# Reading a minibinder interface on a HicB family protein

A tryptophan stands out from a helix of the target, a HicB family protein from an unclassified Bosea. Small alanines and serines and several acidic residues share its helix, and neighboring strands and loops complete the site. The binder is a 90-residue minibinder that meets this surface with its second and third helices.

Target sequence: MQFVAVIEKEPRSLYGGWFPDVPGAISVGTTLDECVASARSSLLAWAVDALAQGERLPSARALQEIQADRDVKAARKRGAVFVAVPLKLWG

Starting binder: DDDDDDDDDDELEEIAEELFEAVKKGDEEDFERKLRKIHERFARLLSAAGASPPTISAAFTRLIRLVRQGASLATVAQDAKDIYREAAAQ

Here is the predicted structure of the unmutated complex.
Amino acid sequence: MQFVAVIEKEPRSLYGGWFPDVPGAISVGTTLDECVASARSSLLAWAVDALAQGERLPSARALQEIQADRDVKAARKRGAVFVAVPLKLWG
Amino acid sequence: DDDDDDDDDDELEEIAEELFEAVKKGDEEDFERKLRKIHERFARLLSAAGASPPTISAAFTRLIRLVRQGASLATVAQDAKDIYREAAAQ
Repeated sequence: MQFVAVIEKEPRSLYGGWFPDVPGAISVGTTLDECVASARSSLLAWAVDALAQGERLPSARALQEIQADRDVKAARKRGAVFVAVPLKLWG
Repeated sequence: DDDDDDDDDDELEEIAEELFEAVKKGDEEDFERKLRKIHERFARLLSAAGASPPTISAAFTRLIRLVRQGASLATVAQDAKDIYREAAAQ
């Protein structure tokens, strides 16, 4: 299962990552690669806690599906990078 | 002579308050960007204590989920302090 992360960088800030399908899973990093690694950890923490609370995981939409979202369109206009992030719940 | 503990606790309480308020307001246009700013502040403090970036991001996400699940500000603030103390004790 993979979720698309939106990675952005503002001037004088860290790289920031968020997931259109997983509100509240947030990451930061000094490089793009670090931000993606942190996004993986945020997604895993989100999912582990959601399952522990008896919640269902959100649906993982493909990139072409999330591009219809208004916030994703705005991020694309700002030059955001889109990365597919795998969710691995068990080793 | 316990001044260091008090300063860090105060900053962690401020971070927890900002996180709590941001999450409770929710669906604001700048929600994700606001959370990222708070995260940067949390990450600076935890990194200085020796925590790794993946650990920091996982911890921050769990704090967000606590607020969404109805945890009190006091609970969220205490968890943030506990995370910091664990990192500093390593």

All structures here are generated by models, and every effect on binding is predicted by scoring them rather than measured. Each mutant is made from the running best, which at first is the starting design. Mutations always refer to the binder.

## Helix 3 along the target's helix

Binder P53 rests against target E34 at the start of helix 3. What does P53A do?

Predicted affinity rises, and the mutant becomes the running best. A53 still touches E34, and its backbone now hydrogen bonds to target S38. Removing the proline ring may let the end of the helix settle into a position that allows this bond.

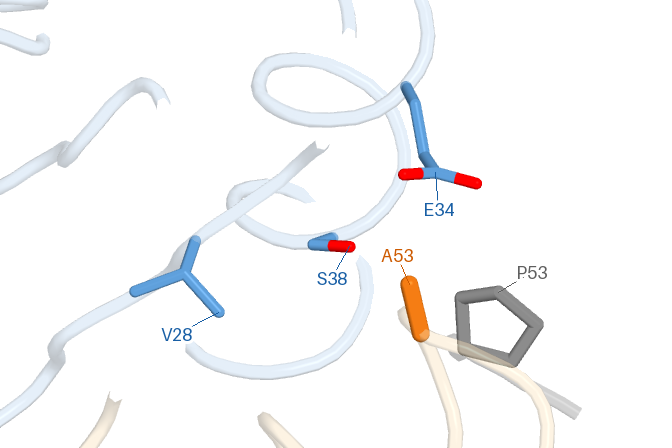
P53A beside target V28, E34 and S38, with the old side chain gray, the new one orange and the target's residues blue. In every panel, a dashed line is a polar contact in that particular model; a bond that most other predictions lack is treated as absent in the text.

Binder R33, on helix 2, forms a salt bridge with target E10 near the like charge of target R78, while binder P54 lies against target A37 and S38. How does R33K/P54N fare?

It scores far below the running best and is dropped. K33 hardly reaches E10, while N54 hydrogen bonds to the backbone of target S38 and touches S41. Binder A53 loses its hydrogen bond, and binder A58 and T61 lose their packing against target S41 and S42, respectively. A weakened charge pair and a shifted helix 3 are both plausible causes.

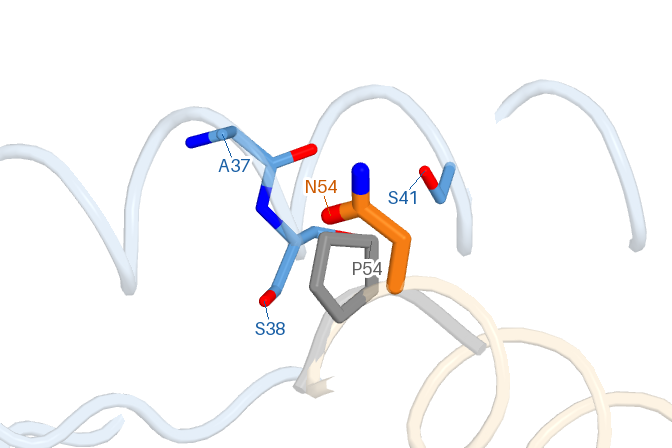
P54N with target A37, S38 and S41.

Binder A58 sits against target S41. What follows when A58S adds a hydroxyl?

Predicted affinity decreases, so alanine stays. S58 touches the same serine, and the contacts do not explain the loss. Serine's weaker preference for helices is one possibility.

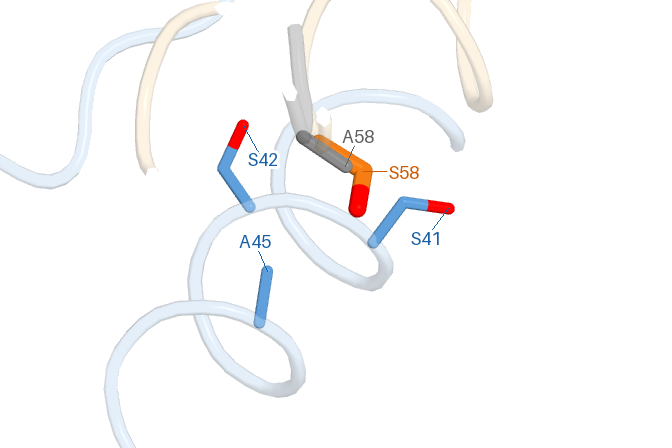
A58S with target S41, S42 and A45.

Binder R65 lies across the target's helical tryptophan, W46, as well as D49 and A50, and forms salt bridges with target D49 and E55. Where does R65Q place?

This mutant scores below the running best. Q65 still meets W46 and D49, but the salt bridges and the A50 contact are gone. Arginine probably suits this spot because its long stem can cover the aromatic ring while its charged tip reaches the acids.

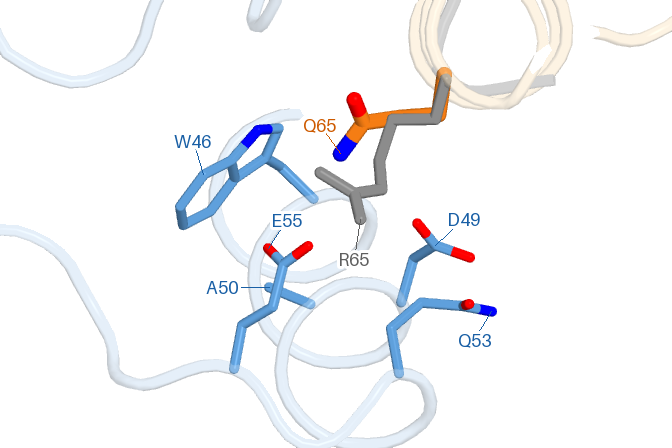
R65Q with target W46, D49, A50, Q53 and E55.

## Around the loop from target P23 to I26

Binder I64 nestles against target G24. What is the effect of I64L, which moves the side chain's branch point?

Predicted affinity falls, and isoleucine is retained. L64 keeps the G24 contact. Elsewhere, binder F60 gains contact with target I26, and binder Q69 trades its hydrogen bond to target D49 and its packing against Q53 for a hydrogen bond to Q53. Glycine leaves the target's backbone exposed, so the exact shape covering it may influence how the helix sits.

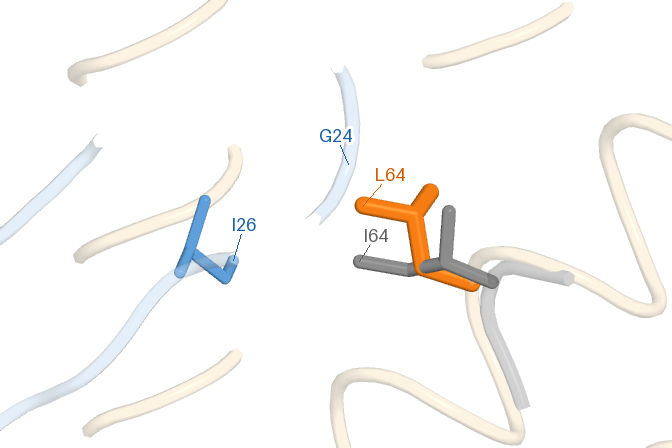
I64L with target G24 and I26.

Binder L35 touches target I26, and binder A53 touches target E34 while bonding through its backbone to S38. What comes of L35V/A53E?

The pair scores far below the running best, and no reliable bound arrangement emerges. Placing a glutamate beside target E34 could cause repulsion, and valine is less at home in a helix than leucine, but neither mutation is tested alone.

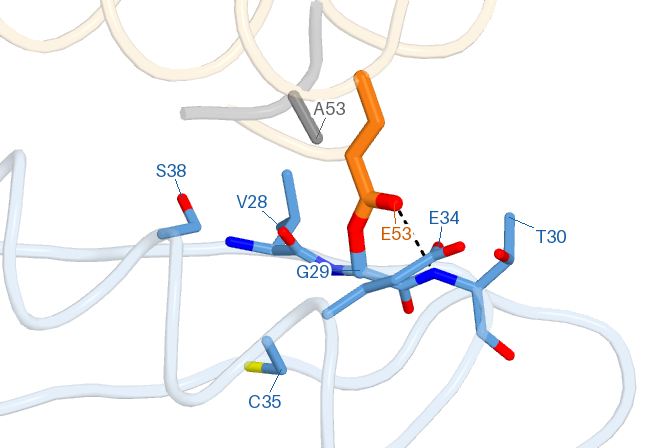
A53E with target V28, G29, T30, E34, C35 and S38.

Binder R68 leans on target P23 and hydrogen bonds to its backbone. How does the design respond to R68N?

Predicted affinity falls steeply, so R68 stays. The mutant's placement on the target is too uncertain to read contacts from. Asparagine can donate hydrogen bonds, but it is probably too short to reach the backbone that arginine does.

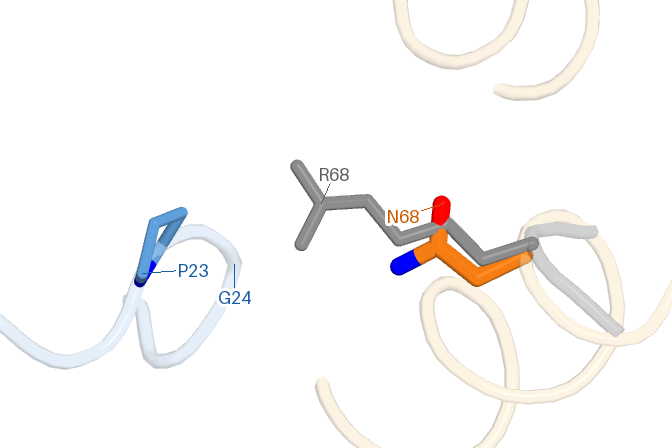
R68N overlaid on the earlier design's pose, near target P23 and G24.

## Helix 2 over the target's strands

Binder R36 forms salt bridges with target E8 and E10 and covers target G16. What happens with R36I?

Predicted affinity increases, and R36I joins P53A in the running best. I36 gives up the salt bridges but stays on G16, while binder R33 gains contact with target R78 and binder F60 with target I26. A compact hydrophobic side chain likely suits the flat strand surface, and exposed salt bridges often contribute little because water competes for the charges.

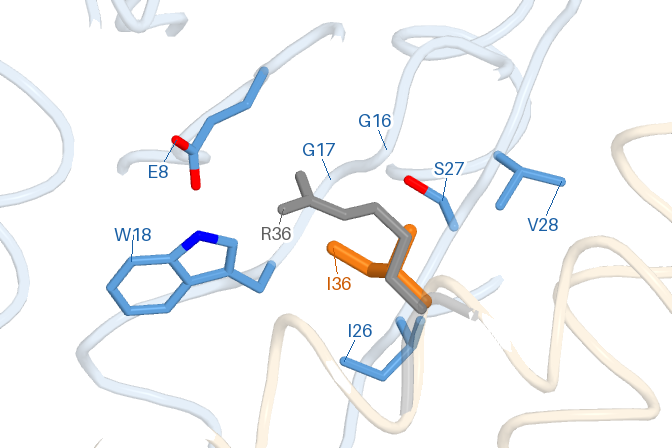
R36I with target E8, G16, G17, W18, I26, S27 and V28.

Binder E32 lies against target W18, close to the like charge of target D71. Does E32V change the prediction?

The mutant scores about level with the running best and is not kept. V32 maintains the W18 contact without the nearby like charges. Either that repulsion matters little, or valine's poorer fit to a helix offsets the relief.

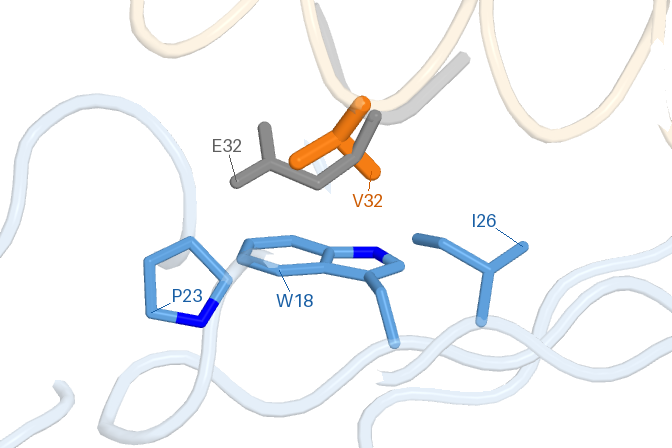
E32V with target W18, P23 and I26.

## Facing target A37 to D49

In the running best, binder P54 contacts target A37. What does P54M bring?

It brings a decrease in predicted affinity, and proline remains. M54 only grazes target S41. Binder S57 loses its contact with target S27 and its hydrogen bond to the V28 backbone, and binder A58 comes off S41. As with the earlier asparagine, a longer side chain here may disturb the close seating of helix 3.

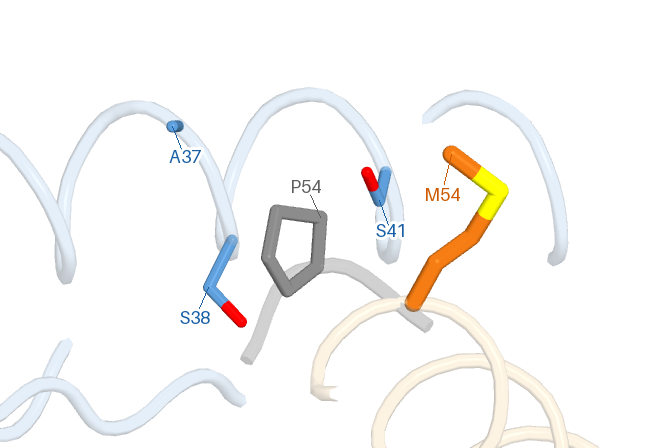
P54M with target A37, S38 and S41.

Binder L35 rests on target I26, while binder R62 only brushes target A45. How does L35A/R62L compare?

It scores above the running best, and both mutations are carried forward. A35 still touches I26, and L62 now sits against target A45 and D49. Leucine's closer fit on the target's helix is an appealing explanation, though the credit cannot be divided between the mutations. The result also suggests that lost bulk at position 35 does not by itself explain L35V/A53E.

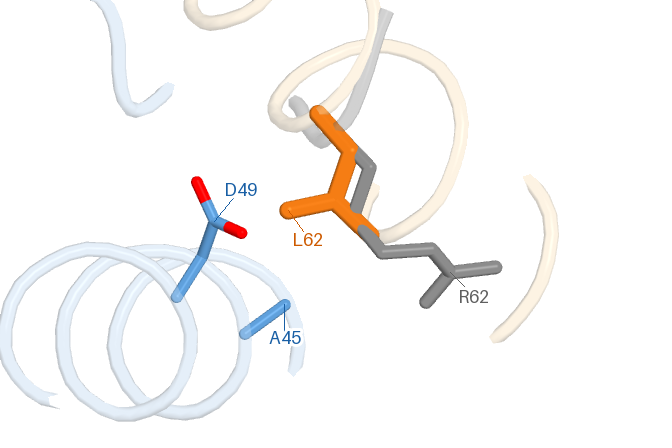
R62L with target A45 and D49.

## Helix 1

Binder E21 makes no consistent contact with the target. What does shortening it with E21D do?

Predicted affinity is essentially unchanged, and E21 stays. D21 has no lasting contact either, as might be expected of a swap that preserves charge away from the interface.

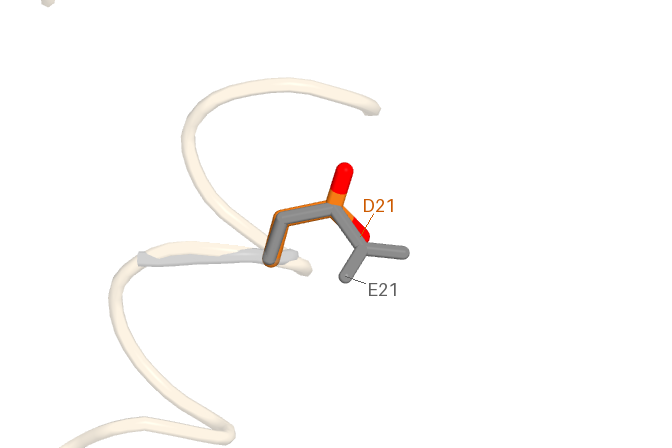
E21D, with no target residue close enough to be drawn.

## Around target L14 and I26

Binder H39 spans target I26, S27 and V28. Binder E40 lies against target S13 and L14 and hydrogen bonds to the L14 backbone. What is the result of H39F/E40I?

The double mutant scores below the running best and is set aside. F39 touches the same residues as histidine, whereas I40 loses the hydrogen bond and only skims S13 and L14. This points toward position 40, although the larger ring at 39 could also carry a cost.

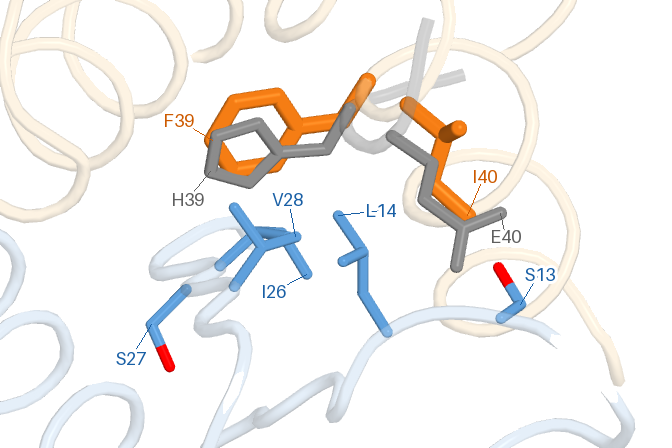
H39F/E40I with target S13, L14, I26, S27 and V28.

Binder I64 now contacts target I26 as well as G24. How does I64V, one carbon smaller, perform?

Predicted affinity decreases, and I64 is kept. V64 reaches G24 but not I26. Binder R68 loses its hold on target P23 and binder P54 leaves target A37, although binder Q69 gains a hydrogen bond to target Q53. Taken with I64L, this suggests that both the length and the branching of isoleucine matter.

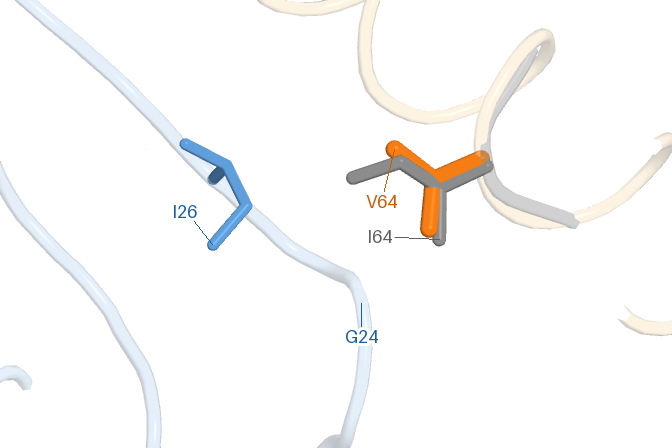
I64V with target G24 and I26.

Binder E40 meets target S13 and L14 and bonds to the L14 backbone. What if E40R reverses its charge?

The mutant scores far below the running best, with no dependable model of the complex. Glutamate can accept a hydrogen bond from a backbone NH, which the side chains of arginine and isoleucine cannot, so that bond may be what both variants lack. Nearby target R12 might also repel a positive charge.

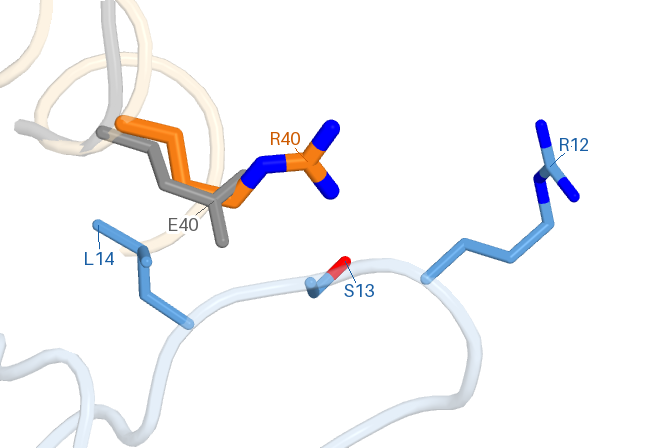
E40R overlaid on the earlier design's pose, near target R12, S13 and L14.

Binder T61 sits among target A25, S42 and W46, hydrogen bonding to S42 and to the backbone of target I26. What does an aromatic ring do here in T61F?

Predicted affinity falls sharply, and threonine stays. The mutant cannot be placed on the target with confidence. Phenylalanine has no hydroxyl for those bonds and is probably too large for the space between the target's loop and helix.

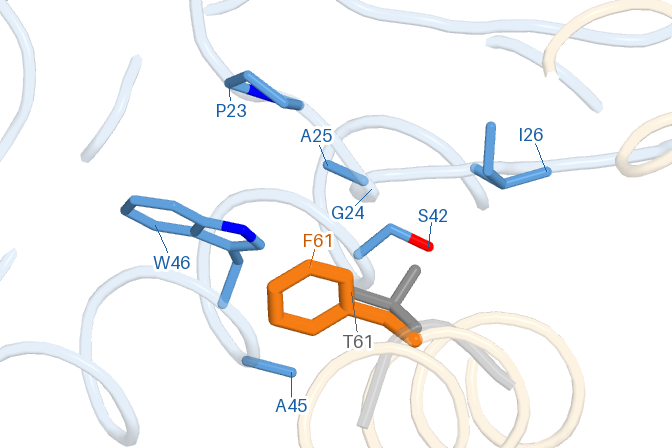
T61F overlaid on the earlier design's pose, among target P23, G24, A25, I26, S42, A45 and W46.

The ring of binder H39 covers target I26, S27 and V28. Where does H39A leave the design?

Predicted affinity rises, and H39A enters the running best. A39 makes only faint contact with I26 and V28. Binder I36, however, now reaches target I26, and the backbone of binder A58 hydrogen bonds to target S42, while binder T61 loses its packing against that serine. Removing the ring may let the neighboring residues settle closer, which would also fit the lack of benefit in the mutant carrying F39.

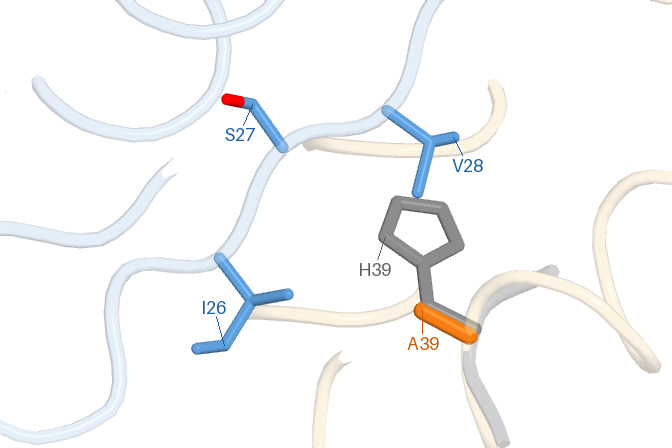
H39A with target I26, S27 and V28.

## The charged rim

Binder R33 forms a salt bridge with target E10 and lies against target R78 despite their shared charge. How does R33H score?

It scores far below the running best, so R33 remains. H33 has no persistent contact with the target. Histidine is shorter and mostly neutral, and the lysine tried earlier also lost the bridge, so arginine's reach to E10 seems to outweigh any repulsion from R78.

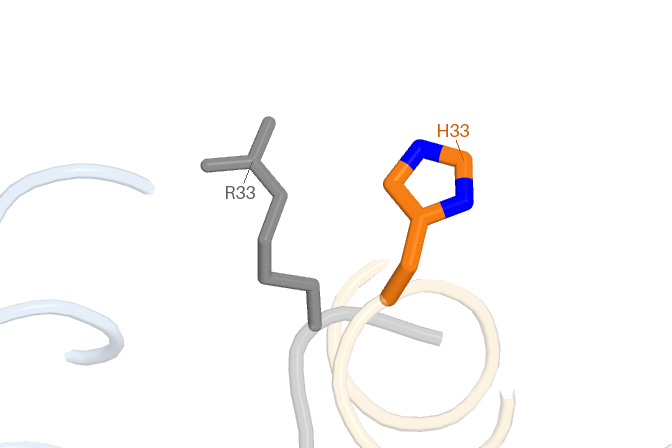
R33H with the old binder overlaid on the new pose and no target residue close enough to be drawn.

Binder A48 has no regular partner on the target, while binder Q69 hydrogen bonds to target D49 and touches Q53. What is the effect of A48K/Q69K?

Predicted affinity holds about steady, and neither mutation is adopted. K48 finds no partner, while K69 forms a salt bridge with D49 and keeps the Q53 contact. At this edge, a salt bridge may be worth about as much as the hydrogen bond it replaces.

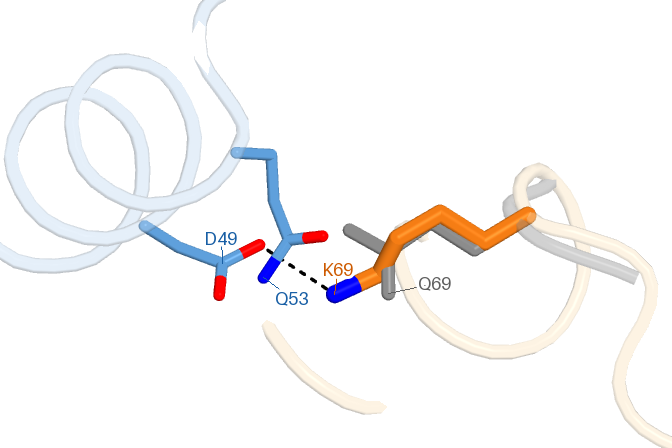
Q69K with target D49 and Q53.

## The whole interface

The best design overall is L35A/R36I/H39A/P53A/R62L. It scores far above the starting design, and its interface is predicted with confidence.

Final binder: DDDDDDDDDDELEEIAEELFEAVKKGDEEDFERKAIKIAERFARLLSAAGASAPTISAAFTLLIRLVRQGASLATVAQDAKDIYREAAAQ

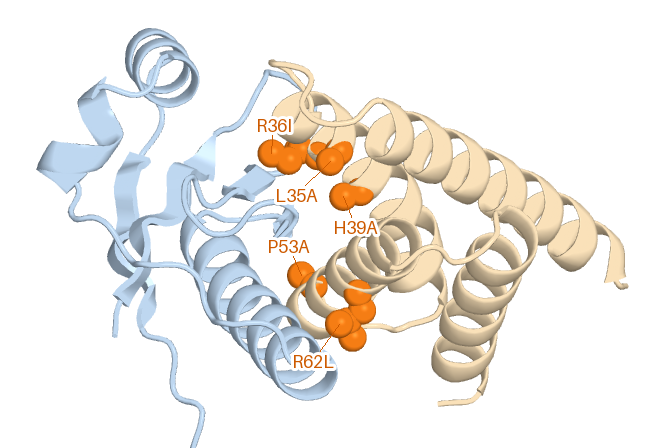
The final complex, with the target pale blue, the binder pale orange and the side chains that differ from the start as orange spheres.

On binder helix 3, the predictions favor compact residues where the helices approach closely: A53, P54 and A58 face the target from E34 to S42. T61 supplies a small side chain that hydrogen bonds to target S42 and the I26 backbone, and isoleucine at 64 covers target G24 and I26. Long arginines are favored at 65, across target W46 toward D49 and E55, and at 68, toward the backbone of target P23. Leucine at 62, against target A45, is favored in combination with alanine at 35.

On helix 2, the predictions favor a hydrophobic I36 over the target's strands, with a small alanine at 39 beside it. Polar anchors flank this patch: binder R33 pairs with target E10, and binder E40 bonds to the backbone of target L14. Binder positions 21, 32, 48 and 69 tolerate the substitutions tried.

The predictions argue against bulk at 54 or 61, serine at 58, leucine or valine at 64, shorter side chains at 33, 65 or 68, and a positive charge at 40. Less certainly, they also disfavor an acid at 53, next to target E34.